# Shaping a minibinder for glucosyl-3-phosphoglycerate synthase

Glucosyl-3-phosphoglycerate synthase is a sugar-transferring enzyme, and the version targeted here comes from Actinomycetota. The site is mostly helical, with nonpolar side chains interspersed with several arginines.

Target sequence, possibly one domain of the enzyme: MTHVVAIVPAKDRVDSIAATVTALVELDMIGEVVVVDDCSIDGTGEMARKAGARVVTLERNLGKGGAVAAGVAASGAPDSYLLIDADLGASAAHANILLQPLVDDQADMTIGIFPKTGRSLGFGIVKRTAARLIEEATGRRFVEPLSGQRGVNGPLMRSLDLADGFGLEVALSIDAHIAGARIQEIPAPFSHRPSGRGPKGVAHRARQCRDVMKASAGRLGWRSTLETMVSGLLRNRTK

Starting minibinder: MSEEILEQIAEAEGEPAFIPFDNGEGVVAVLVDGEYKIYRIKLEGDELSVSPEELSREEALAYLKKRLKELER

The predicted pose of the binder on its target:
Amino acid sequence: MTHVVAIVPAKDRVDSIAATVTALVELDMIGEVVVVDDCSIDGTGEMARKAGARVVTLERNLGKGGAVAAGVAASGAPDSYLLIDADLGASAAHANILLQPLVDDQADMTIGIFPKTGRSLGFGIVKRTAARLIEEATGRRFVEPLSGQRGVNGPLMRSLDLADGFGLEVALSIDAHIAGARIQEIPAPFSHRPSGRGPKGVAHRARQCRDVMKASAGRLGWRSTLETMVSGLLRNRTK
Amino acid sequence: MSEEILEQIAEAEGEPAFIPFDNGEGVVAVLVDGEYKIYRIKLEGDELSVSPEELSREEALAYLKKRLKELER
């Protein structure tokens, strides 16, 4: 039996964490669910523990990348890791779809994508920017470059330098590709809570883009990162 | 002031294109009637401030080139 640890970074997810953890604990392929409680103030950690997770509580907010790194550090050396966002609820039960190719030695990393990618997710430009930056680094275009639902070969995961926030997903894709990993994007019917659209949503998009740019700059350098970002403006300038 | 502009950006039909550097300063381009309008931004923690003064394309590119030179030093 392959040893799999699921890592669930969480901050202020008391309303969904129990359903997410319950769905994961019930999957036969998962040996342990580790929730990394990134300084929640709403009881997320206690709720995760009651649902059957081992909880790693951070003393200060480290962001998604830092929380995943803490989860990896706390989990020994499993054969595979499963990364799952805390807000998936019951849909986390579909994580078997991501694990099977790892268990079958058909992939080194799996990335969950939505089968209905035509549904608006509201913030497509950050997604397209991430895909473009990853393509610049790797030559490969990803459908869901910011998907937090991933299966990762254990040795591969432990070899990677994990990036902060939304930069984590960009860094994982680039670094796994450079390491020669077999990466599969797999349709899976995961479900997230809808995001807000007001001024707080705008600020959130700005933070996402900063995290993506930082991860890209650490790998491509700032020149290539910025040139990829502003290519449309450069073309418009010549007109 | 910056709250009003953020609401206008949130209500715009086009998605904003952010270019935020590691110090939180940068620009945002918002598509309005087929043309990008460009503003300076500052991101401090969870707060985003947007300058009300629109930059010309030339001013925005000059700013970005200057920041790139500083980052490559």

Every structure here is modelled, and every verdict on binding is a prediction from the modelled interface, not a measurement. Each candidate modifies the working design, the best one so far. The binder has 73 residues, so any higher residue number belongs to the target.

## The binder's first strand

What happens with I19A in the first strand and L71Y in the second helix? Computed binding goes down, and neither change is kept. Ile19 rests against the target's Met213, whereas alanine only grazes Met213 and Leu233. Tyr71 meets Trp222 as leucine did, but the binder shifts and Phe21 loses that tryptophan. Alanine may be too small to seat the strand, though the tyrosine could also contribute.

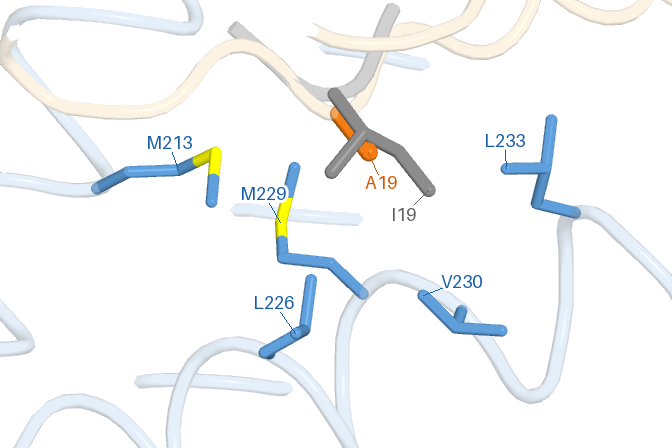
I19A beside target Met213, Leu226 and Leu233, with the old side chain gray, the new one orange and target residues blue. These views use one predicted model apiece and draw its polar contacts as dashes; the discussion ignores those that don't recur across predictions.

How about P20V, with E44D in the third strand? This candidate is expected to be a stronger binder and becomes the working design. Valine keeps proline's contacts with Cys209 and Arg210 and trades Met213 for Ala206. Nearby, Ala17 gains Leu233, Ile19 gains Met229 and Phe21 gains Met213. Valine generally suits a strand better than proline and may help this one settle. Position 44 makes no lasting contact either way, but its part is not tested separately.

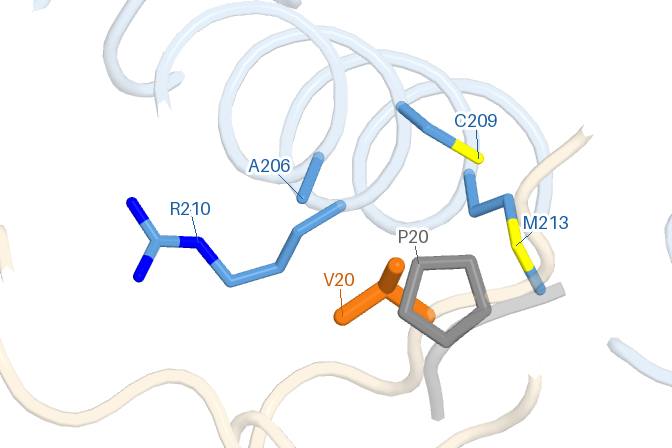
P20V among target Ala206, Cys209, Arg210 and Met213.

Where does I19V lead when paired with L61A in the second helix? Computed binding holds about level, and the working design stays. Ile19 by now reaches Met213, Leu226, Met229 and Val230, of which valine retains only Met213. Ala61 gives up leucine's contact with Leu234. The contacts do not explain why these losses cost so little.

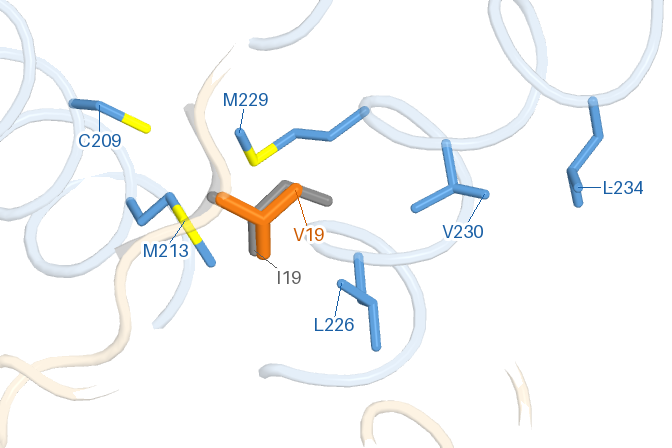
I19V with target Met213, Leu226, Met229 and Val230.

## The loops and the first helix

What do the loop change E15D and the strand change V20M do together? They leave computed binding about the same and are not adopted. Like glutamate, Asp15 hydrogen-bonds to the backbone of Ile125, while touching Gly122 in place of Gly124. Met20 meets the same residues as valine. Other contacts come and go, but both replacements appear to fill the old roles.

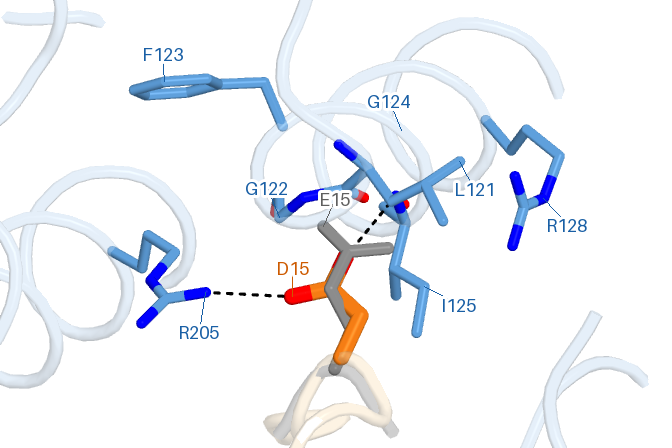
E15D near target Gly122, Gly124 and Ile125.

Does L6R in the first helix, with D22N in a loop, make a difference? Predicted binding hardly moves, so the working design stands. Arg6 lies against Pro199 as leucine did, plausibly using its nonpolar stem. Asn22 keeps Trp222 and adds Lys214. That gain may be offset as Ala10 leaves Gly198 and Glu15 loses its packing against Ile125.

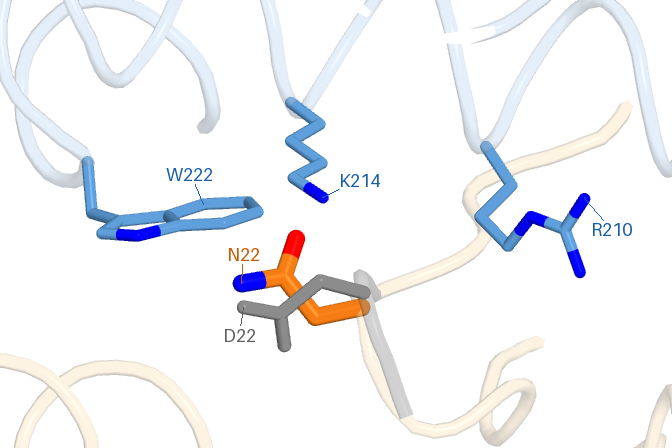
D22N alongside target Arg210, Lys214 and Trp222.

What if A10F in the first helix accompanies E15D? Computed binding is essentially unchanged, and the pair is set aside. Alanine touches Gly198, and phenylalanine extends that to Pro199 and Val202, but Leu6 loses Pro199. Asp15 moves the hydrogen bonding from the backbone of Ile125 to that of Phe123 and Gly124. The contacts seem to be redistributed with little net gain.

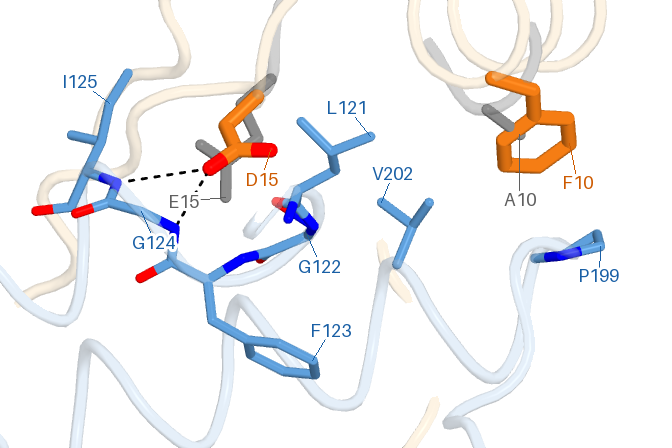
E15D and A10F with target Phe123, Gly124, Ile125, Pro199 and Val202.

How do the loop changes E15R and D46W fare? The result is expected to be a weaker binder and is dropped. Arg15 loses the hydrogen bond to Ile125 and only brushes that residue. Trp46 leans on Arg207 but cannot replace aspartate's salt bridge, although the Gly45 backbone gains a hydrogen bond there. Acids probably suit both spots, since a carboxylate can accept hydrogen bonds from backbone amides or pair with arginine.

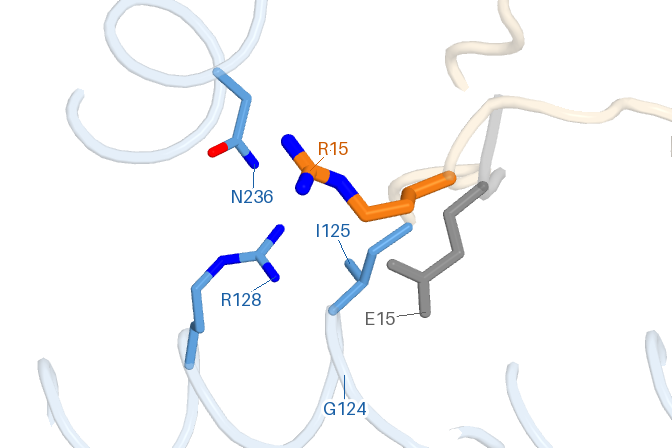
E15R near target Gly124, Ile125 and Arg128.

And a lysine in each helix, L6K with L61K? Computed binding stays roughly where it was, and so does the working design. Lys6 lets go of Pro199, while Lys61 maintains leucine's contact with Leu234. Asp22 gains a salt bridge to Lys214, perhaps balancing some lost packing at Phe21 and Leu48.

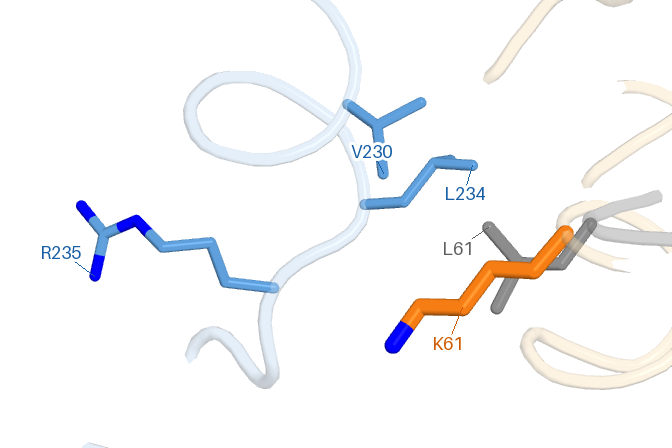
L61K beside target Val230, Leu234 and Arg235.

## The third and fourth strands and the second helix

What comes of Y36W in the third strand and L48P in the fourth? Predicted binding is much the same, and neither is carried forward. Trp36 still lies against Arg237 but lacks tyrosine's hydrogen bond to it. Leu48 covers Val202, Ala203 and Ala206, whereas proline reaches only Ala203. These thinner contacts leave the even outcome unexplained.

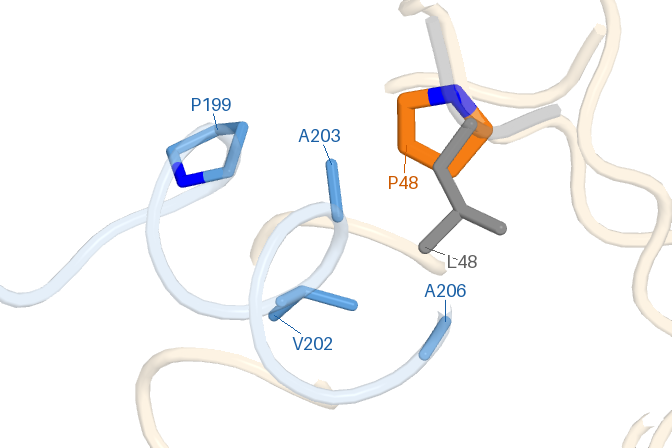
L48P facing target Val202, Ala203 and Ala206.

How does the design respond to G14A in a loop and R57E in the second helix? Computed binding goes up, and both changes enter the working design. Arg57 only skims Leu234, while glutamate settles against it and forms a salt bridge with Arg237. Tyr36 also gains Asn236, though Ala17 loses Leu233 and Leu61 loses Leu234. Turning a positive charge negative beside a target arginine is a likely explanation. Position 14 has no lasting contact before or after, but alanine could help by stiffening the loop.

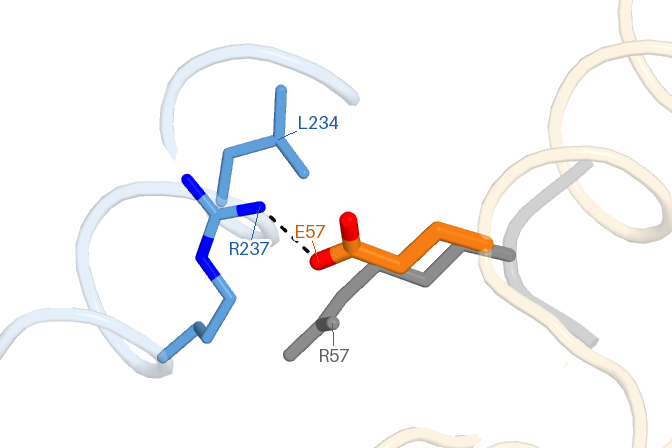
R57E with target Leu234 and Arg237.

What about two strand changes, A17I and Y36F? There is little movement in computed binding, and the working design is retained. Ile17 keeps alanine's contact with Ile125 and adds Leu233 and Asn236. Phe36 stays against Leu233 and Arg237 but loses Asn236 and, lacking a hydroxyl, the hydrogen bond to the Leu233 backbone. Gains and losses may cancel.

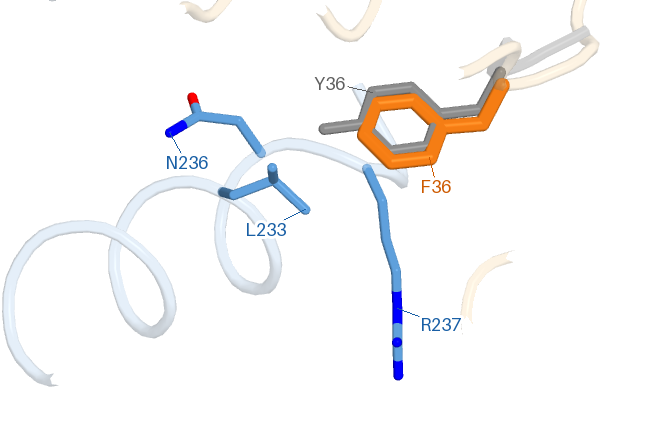
Y36F beside target Leu233, Asn236 and Arg237.

## The target surfaces around Trp222 and Val202

What follows from two serines, F21S and L71S? Computed binding goes down sharply, and the candidate is discarded. In the first strand, Phe21 spans Met213, Trp222 and Leu226, while serine makes only glancing contact with Arg210 and Trp222. Ser71 loses leucine's contact with Trp222, and Ile19 slips off Leu226. Small polar side chains probably leave this greasy patch poorly covered, though the cost cannot be divided between them.

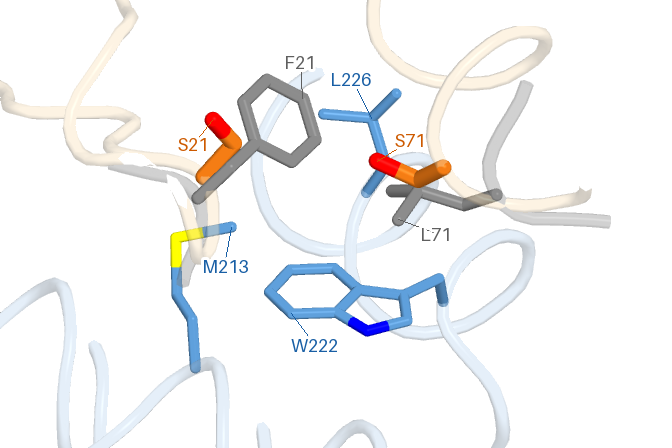
F21S and L71S around target Met213, Trp222 and Leu226.

How do I19L and L48W play out in the strands? This candidate is expected to be a much weaker binder and is not kept. Leu19 holds Met213, Met229 and Leu233 but misses isoleucine's Leu226 and Val230. Trp48 keeps Val202 and Ala203 but loses Ala206, while Leu6 and Val20 also shed contacts. Val19 and Pro48 lost similar contacts without a clear penalty, so tryptophan's bulk or leucine's different branching may be disturbing the wider fit.

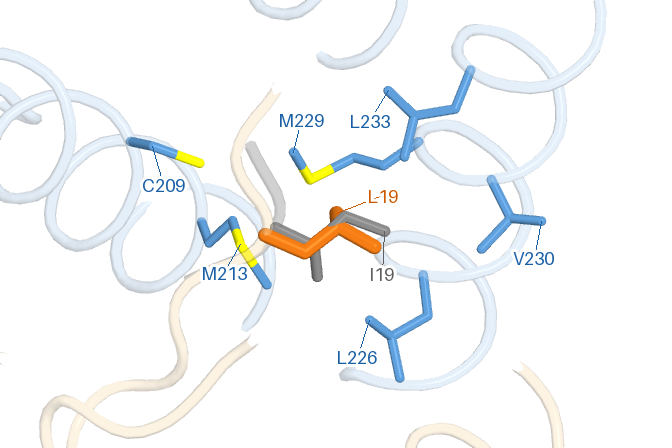
I19L among target Met213, Leu226, Met229, Val230 and Leu233.

What is the effect of I9G and A10K, neighbours in the first helix? Computed binding goes down a long way, so both are left behind. Ile9 touches Val202 and Ala10 touches Gly198 and Pro199, but neither replacement holds a contact, and Leu6 loses Pro199 too. Glycine removes a nonpolar side chain and may loosen the helix, while lysine may be ill suited to this uncharged spot.

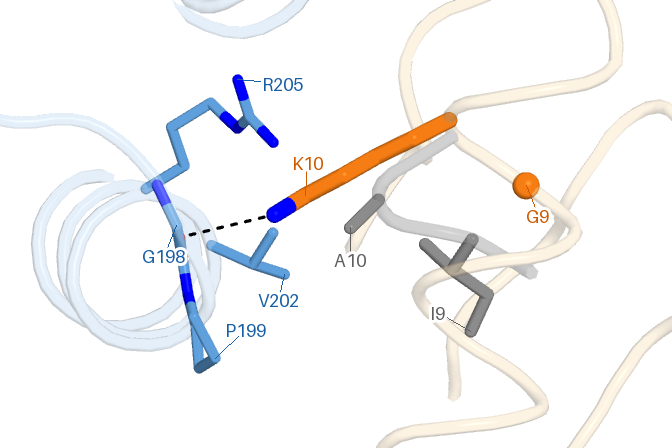
A10K and I9G near target Gly198, Pro199 and Val202, with the old binder laid onto the new pose.

Where do A10Q and L68N, one in each helix, take the design? A far weaker binder is expected, and the working design stays. Gln10 keeps Pro199 but loses Gly198, and Leu6 leaves Pro199 and Val202. Asn68 retains Trp222 and Leu226 but loses Arg223. Polar amides against nonpolar surfaces are a plausible cause. Size alone at position 10 is less likely, since the candidate with Phe10 held level.

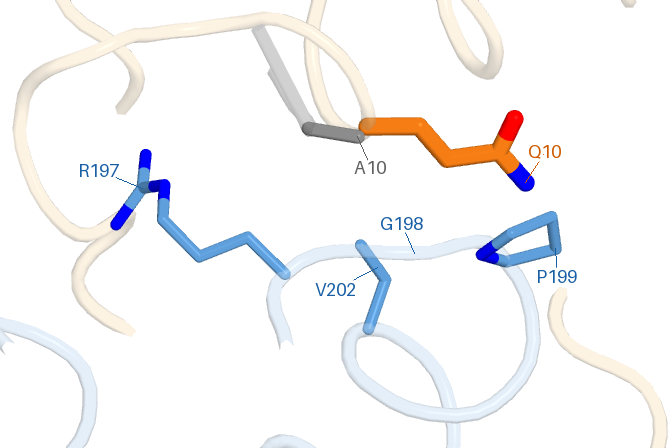
A10Q next to target Gly198, Pro199 and Val202.

## The whole interface

The best design carries G14A, P20V, E44D and R57E. It is expected to be a much stronger binder than the start, and its interface is predicted with confidence.

Final sequence: MSEEILEQIAEAEAEPAFIVFDNGEGVVAVLVDGEYKIYRIKLDGDELSVSPEELSEEEALAYLKKRLKELER

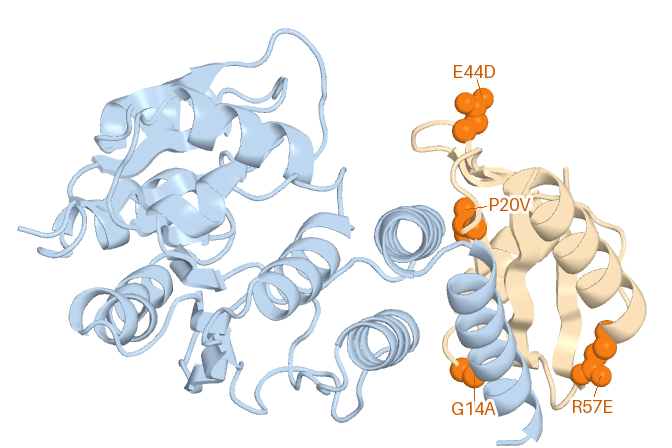
The final complex, with the target pale blue, the binder pale orange and the side chains that differ from the start as orange spheres.

The predictions favor a nonpolar first strand, with Phe18, Ile19, Val20 and Phe21 covering the target's helices from Val202 to Leu233. Large nonpolar side chains at 21, 68 and 71 surround Trp222, while Ile9, Ala10 and Leu48 cover the region around Pro199 and Val202. Phe18 is never varied, so its case rests on contacts alone.

Around that core, the models favor acids: Glu15 at the Ile125 backbone, Asp46 opposite Arg207 and Glu57 opposite Arg237. Positions 6 and 61 look tolerant, and 36 accepts other aromatic rings.

Because the changes come in pairs, the warnings do too. The predictions argue against alanine at 19 with tyrosine at 71, and against removing the acids at 15 and 46. They argue most strongly against polar side chains at 21 and 71 or at 10 and 68, glycine at 9 with lysine at 10, and leucine at 19 with a bulky tryptophan at 48.